# Editing a helical minibinder against a DinB-like protein

The surface our binder covers is a patchwork of helix and loop, with small alanines, exposed tyrosines and prolines, and several charged side chains. It belongs to a DinB-like domain-containing protein from Actinomycetes.

The target sequence: MSTSYKDLLVESFDRINDELPEQLSNLIGEQLLWRPTADANSIGWLVWHIARCEDAQMAALTGTDEVYSNGWQEKLDLPYDKADIGYGHSSEQVDAFDVMDSQVLLDYYAAVYKQTKQILDGLSEEDLGKVIPNDPYEATVGVRIVSILNDITQHFGQIAYVRGMQAA

Our starting binder, 76 residues long: SSEEYKQKAKELLAYLRSLSAEEAKAYVKKHADEVYDLKEEARPFINESEEADNLYFQFAALQIVMHGVLRDKFGN

This is the structural model for those sequences.
Amino acid sequence: MSTSYKDLLVESFDRINDELPEQLSNLIGEQLLWRPTADANSIGWLVWHIARCEDAQMAALTGTDEVYSNGWQEKLDLPYDKADIGYGHSSEQVDAFDVMDSQVLLDYYAAVYKQTKQILDGLSEEDLGKVIPNDPYEATVGVRIVSILNDITQHFGQIAYVRGMQAA
Amino acid sequence: SSEEYKQKAKELLAYLRSLSAEEAKAYVKKHADEVYDLKEEARPFINESEEADNLYFQFAALQIVMHGVLRDKFGN
Repeated sequence: MSTSYKDLLVESFDRINDELPEQLSNLIGEQLLWRPTADANSIGWLVWHIARCEDAQMAALTGTDEVYSNGWQEKLDLPYDKADIGYGHSSEQVDAFDVMDSQVLLDYYAAVYKQTKQILDGLSEEDLGKVIPNDPYEATVGVRIVSILNDITQHFGQIAYVRGMQAA
Repeated sequence: SSEEYKQKAKELLAYLRSLSAEEAKAYVKKHADEVYDLKEEARPFINESEEADNLYFQFAALQIVMHGVLRDKFGN
């Protein structure tokens, strides 16, 4: 038996899903909104951003509807447009993030993760090797998914760093 | 209709191609809802024709590239 390229991608998303609840463990609502500086992001915003990036990008890649547009935008009730995933947010936009319930953020990510797993299950190794039509970097499907994972992992590290700063 | 979204999509793509990569990236960030709406208008028509697929995936790529790829480029 061999580990497929898809198995490695699934393993990577599984680890993020397994570890994210621990990062939010025992945080009260104000700790979710705390920012180290006016140029830094809050933990809550980072979790939302991670979930939005995975949701929007995996859905767009495969022609699937976003989890966000199926009730989660309304549940989160943020003052952001439907297409917003947080890239380029000003300090004022980050300050406007006001979800104080870590469980609703975790529940949104869990729903996104479930769809990611369904999307990956439907992709063959051949599909992963296909160049995405009109991709400006000529990325294959697999390479684009790695890019999504790379971005998510960087933001996951930022959550851990901000959490460590609060504990000091 | 399907033909109305195709005309809007082609016009926007032609405009973006007339811009520098930096200008196109800035435009798409500022007009993210327009890009999103055109992508969603195209989505039901995936697998109906090569033209419909190409339009969907062009806007999907713009959405993906704009939002997190350090290597993003717009050809001009």

Every structure and binding outcome here is a prediction, with no measured affinity behind it. We edit only the binder, and compare each trial with the best design so far, initially the starting one.

## Trial 1: methionine in place of Phe57, proline in place of Gly68, lysine in place of Asp72

These edits are predicted to weaken binding, and no reliable complex emerges. All lie in the binder's third helix, where Phe57 rests against target Pro133. Losing that ring may hurt, as may a helix-breaking proline.

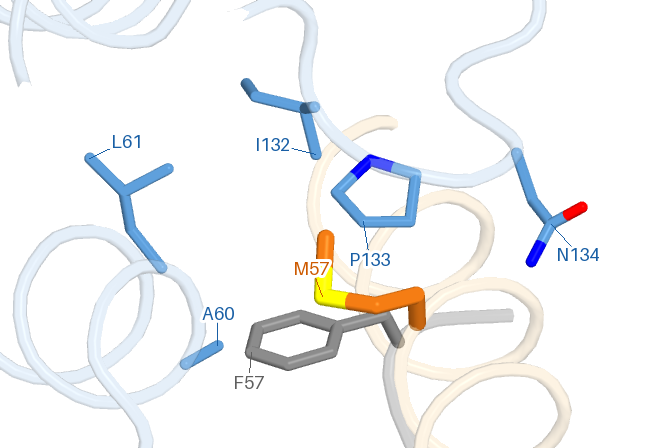
Methionine in place of Phe57, overlaid on the earlier pose near target Pro133, with the old side chain gray, the new orange and the target blue. Dashes in these pictures mark polar contacts in a single prediction; only those that persist from model to model count as bonds in the text.

## Trial 2: methionine in place of Gln63, asparagine in place of Ile64, arginine in place of Val69

Binding is predicted to weaken, with the binder's placement uncertain. Beforehand, Ile64 meets target Ala60, Leu61 and Arg144, while Val69 meets target Tyr137. Polar replacements may suit these contacts poorly.

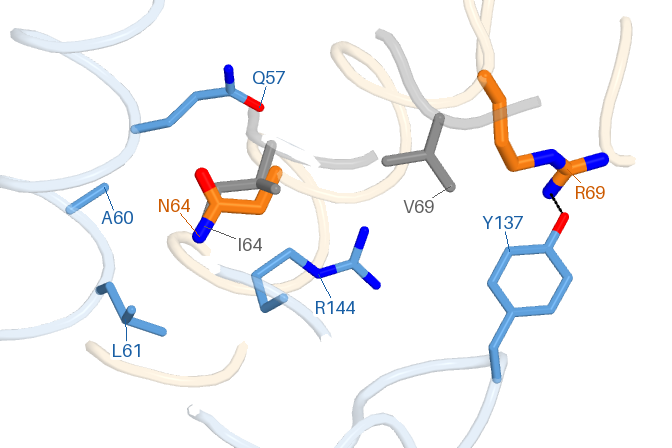
Asparagine in place of Ile64 and arginine in place of Val69, with target Leu61, Tyr137 and Arg144.

## Trial 3: arginine in place of Phe57, proline in place of Gln58, leucine in place of Ile64

The prediction is weaker binding, without a dependable structure. Phe57 and Gln58 normally lie against target Pro133 and Asn134. Proline could distort their helix, so we cannot judge the milder leucine edit.

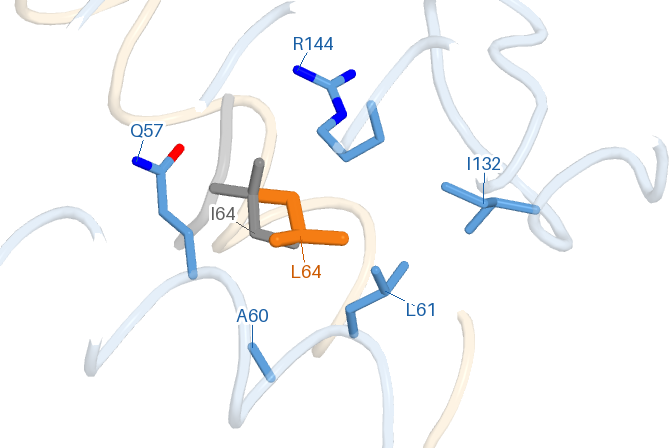
Leucine in place of Ile64, with target Ala60, Leu61 and Arg144.

## Trial 4: glycine in place of Arg43, tyrosine in place of both Ile64 and Gly68

This combination is predicted to weaken binding and leaves the docking unresolved. Glycine removes the second helix's salt bridge to target Asp65, and two bulky rings may crowd the third helix's binding face.

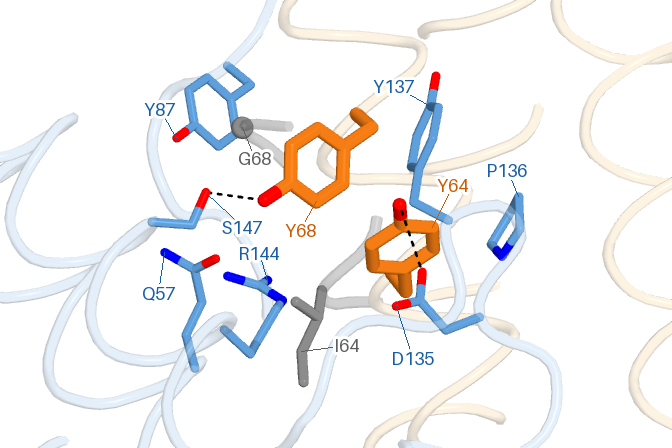
Tyrosine in place of Ile64 and Gly68, with target Tyr87 and Arg144.

## Trial 5: serine in place of Asp33, phenylalanine in place of Tyr56, isoleucine in place of Leu70

Predicted binding is essentially unchanged, so we keep the starting design. Ser33 replaces a like-charge encounter with a hydrogen bond to target Asp81. Phe56 still touches target Gly63 but, lacking a hydroxyl, loses the hydrogen bond to target Ala60's backbone. Gains and losses may cancel.

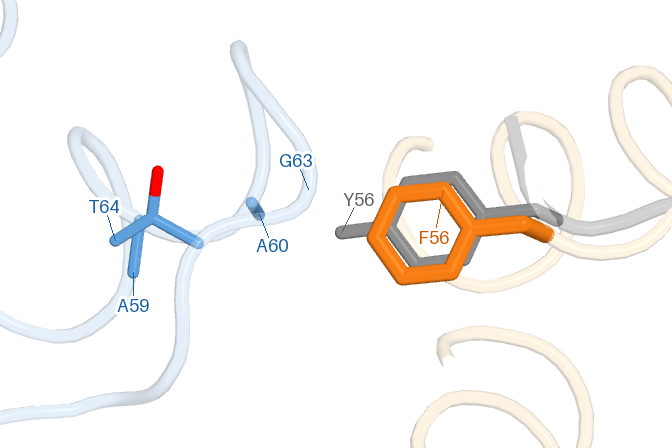
Phenylalanine in place of Tyr56, with target Ala60 and Gly63.

## Trial 6: serine in place of Asp37, valine in place of Gln63, glycine in place of Asp72

Together, these are predicted to weaken binding, and the binder finds no convincing position. Asp37's salt bridge to target Lys82 is given up. The other two positions have little contact to lose, but valine and glycine may destabilize their helix.

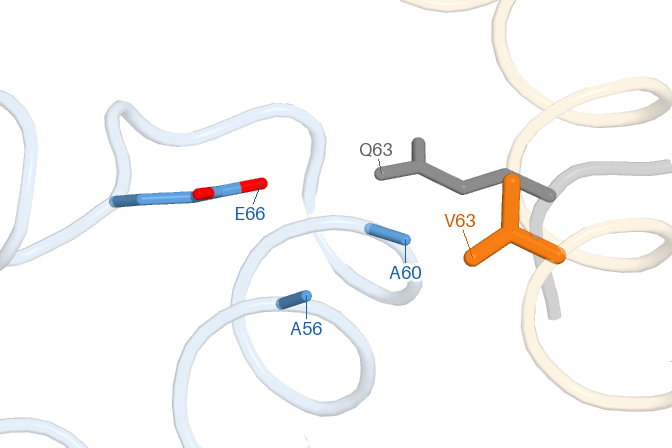
Valine in place of Gln63, with target Ala56, Ala60 and Glu66.

## Trial 7: valine in place of Ala61, valine in place of Leu70, arginine in place of Lys73

This set is predicted to strengthen binding, and we carry all three edits forward. Where Ala61 only grazes the target, the larger valine settles against its Asn134 and Asp135. Val70 gains contact with target Tyr87, while Arg73 has no lasting partner. Closer packing is a plausible explanation, though no edit is isolated.

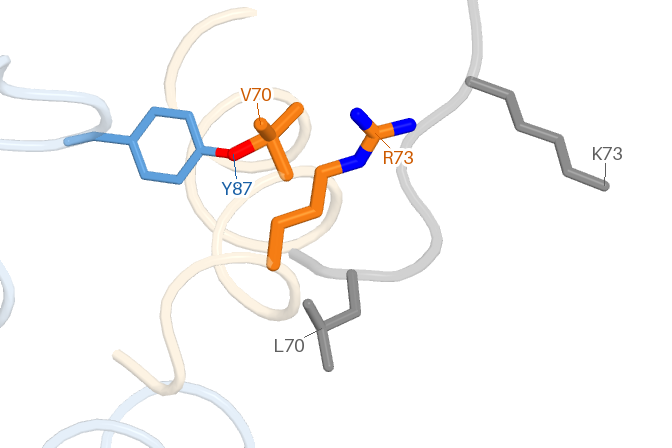
Arginine in place of Lys73 and valine in place of Leu70, with target Tyr87 and the old binder overlaid on the new pose.

## Trial 8: serine in place of Gln58, threonine in place of Ala60, leucine in place of His67

Here binding is predicted to strengthen greatly, making this the best design so far. The binder shifts. Ser58 largely withdraws from target Asn134, which now meets Ser2, Tyr5 and Lys6 of the binder's first helix. The smaller serine may make room for that arrangement. Thr60 stays against target Ala60, and Leu67 gives up target Gln57 but keeps target Ile85 and Tyr87, natural partners for a hydrophobic side chain.

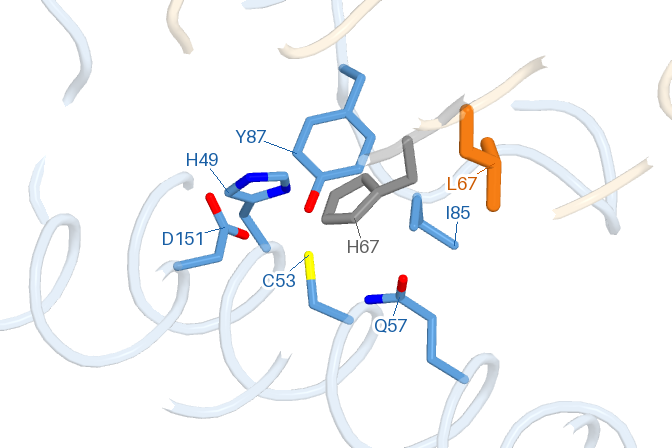
Leucine in place of His67, with target Gln57, Ile85 and Tyr87.

## Trial 9: threonine in place of Ser2, methionine in place of Phe57, arginine in place of Phe74

A large weakening is predicted, with no trustworthy complex. The edits put three contacts at risk: Ser2's hydrogen bond to target Asn134, Phe57's ring on target Pro133, and Phe74's on target Gly88.

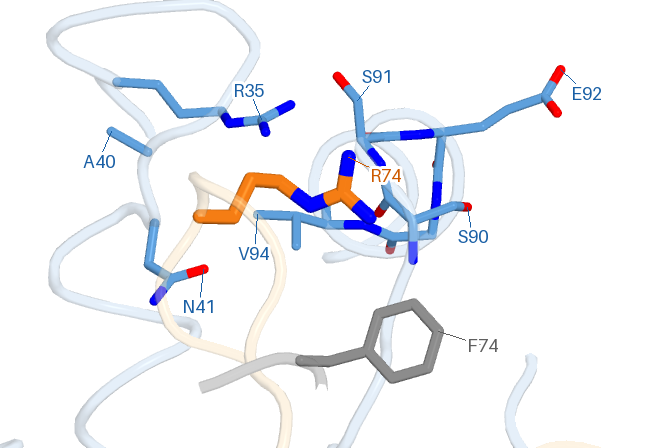
Arginine in place of Phe74, overlaid on the earlier pose, with target Asn41, Ser90 and Gln93.

## Trial 10: tyrosine in place of Phe57

This edit is predicted to leave binding about the same, and we do not keep it. The ring stays on target Pro133, and its hydroxyl bonds to target Leu61's backbone, while binder Tyr36 loses target Glu66. An extra hydrogen bond need not bring a net gain.

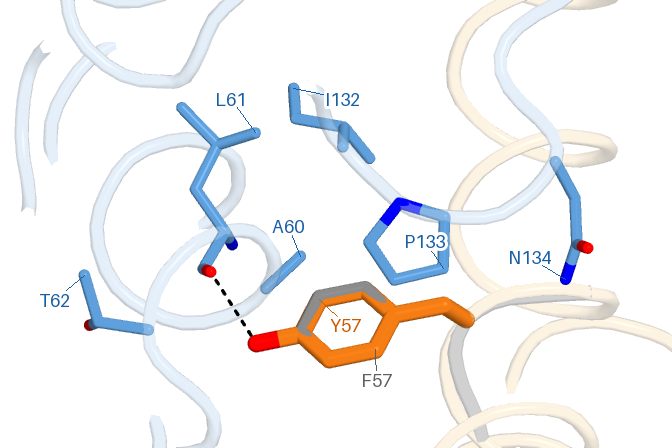
Tyrosine in place of Phe57, with target Leu61 and Pro133.

## Trial 11: glutamine in place of Ser58

Restoring glutamine is predicted to weaken binding sharply, and the docking becomes uncertain. Serine only brushes target Asn134, yet this single edit shows that it matters here. Perhaps the longer glutamine obstructs the first helix's approach.

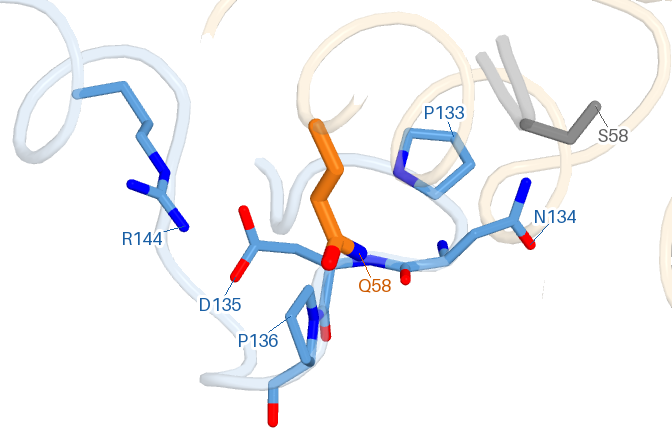
Glutamine in place of Ser58, overlaid on the earlier pose, with target Asn134 and Pro136.

## Trial 12: lysine in place of Asp33

This charge reversal is predicted to weaken binding greatly. Asp33 sits near the similarly charged target Asp81, but also touches target Lys82 and hydrogen-bonds to target Ala83's backbone. Lysine only leans on Asp81. Binder Lys29 and Asp37 also lose their salt bridges to target Asp81 and Lys82. Disrupting this network apparently outweighs the contacts gained elsewhere.

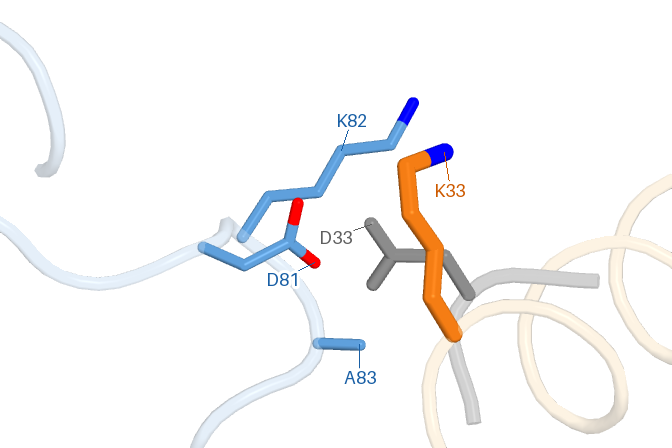
Lysine in place of Asp33, with target Asp81, Lys82 and Ala83.

## Trial 13: leucine in place of Val70

Returning to leucine is predicted to strengthen binding, and we adopt it. Both side chains touch target Tyr87, and binder Phe57 now also reaches target Ile132. Leucine's longer reach or greater helix preference may help. This suggests that trial 7 owed its gain to its other edits, although the surrounding design has since changed.

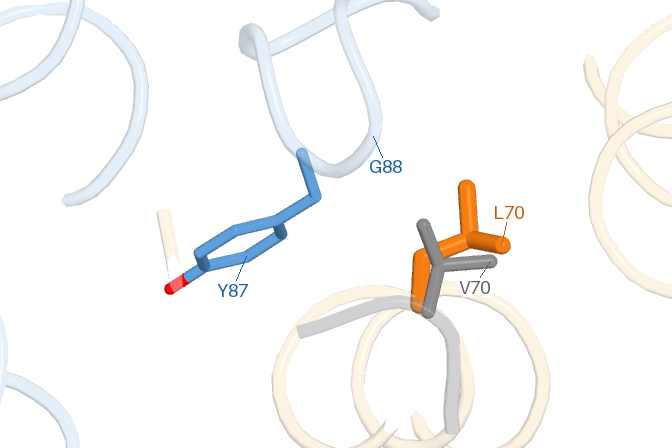
Leucine in place of Val70, with target Tyr87 and Gly88.

## Trial 14: methionine in place of Glu40, leucine in place of Phe57, aspartate in place of Asn76

Predicted binding weakens substantially, and no credible arrangement appears. Methionine removes a negative charge near target Asp65. However, the ring against target Ile132 and Pro133 goes too, and the terminal Asn76, hydrogen-bonded to target Gly88 and His155, is altered. We cannot separate these effects.

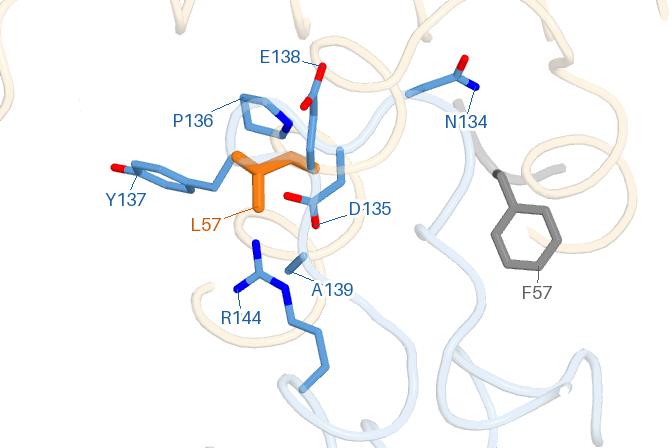
Leucine in place of Phe57, overlaid on the earlier pose, with target Asn134, Pro136 and Arg144.

## Trial 15: valine in place of Ala9, tyrosine in place of Phe57, arginine in place of Leu67

The trio is predicted to weaken binding. Val9 keeps target Pro136, while Tyr57 bonds to target Leu61's backbone but loses target Ile132. Arg67 adds a hydrogen bond to target Ala83's backbone, yet brings charge against target Ile85 and Tyr87, which may be costly.

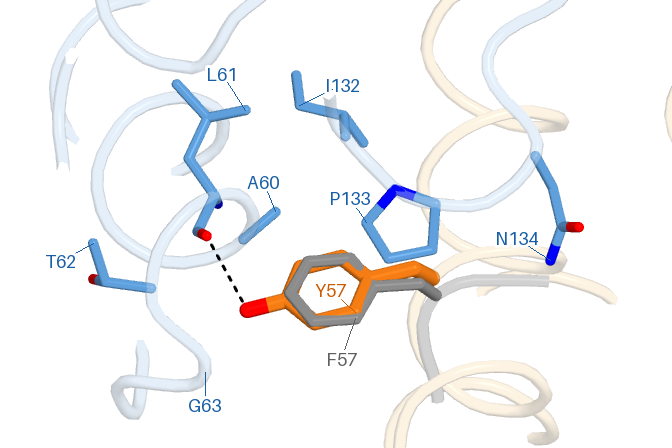
Tyrosine in place of Phe57, with target Leu61, Ile132 and Pro133.

## Trial 16: arginine in place of Leu67

On its own, arginine is predicted to weaken binding severely, leaving no reliable placement. Target Ile85 and Tyr87 seem to prefer leucine's uncharged surface. The contacts do not explain why the previous combination suffers less.

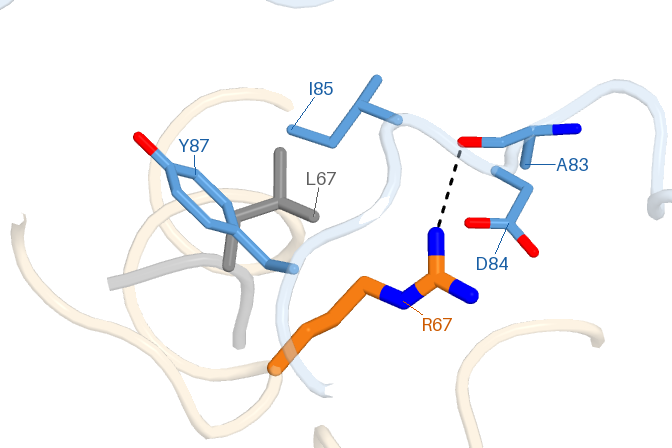
Arginine in place of Leu67, with target Ala83, Ile85 and Tyr87.

## The resulting design

The best design overall comes from trial 13, with a confidently modelled interface and far stronger predicted binding than the start. It carries Ser58, Thr60, Val61, Leu67 and Arg73, with position 70 back to leucine.

Its sequence: SSEEYKQKAKELLAYLRSLSAEEAKAYVKKHADEVYDLKEEARPFINESEEADNLYFSFTVLQIVMLGVLRDRFGN

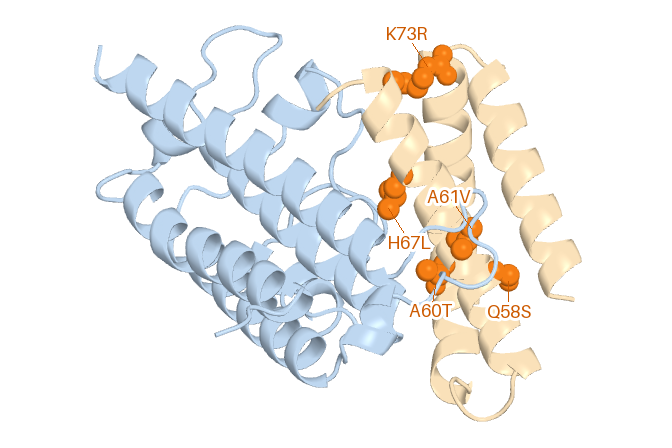
The final complex, with the target pale blue, the binder pale orange and side chains that differ from the start as orange spheres.

## What this target wants

Around target Ile85 and Tyr87, the predictions favor hydrophobic packing, with leucine at binder positions 67 and 70. Along the target loop from Ile132 to Pro136, they favor a small serine at binder position 58, with the first helix close by, and appear to suit valine at 61. Phenylalanine or tyrosine works at binder position 57; nonaromatic replacements fare poorly, though always alongside other edits.

On the polar side, the models favor retaining binder Asp33 and the salt bridges from binder Lys29, Asp37 and Arg43 to target Asp81, Lys82 and Asp65. They argue most directly against lysine at binder position 33, glutamine at 58 and arginine at 67, and more tentatively against proline or added glycine within the helices.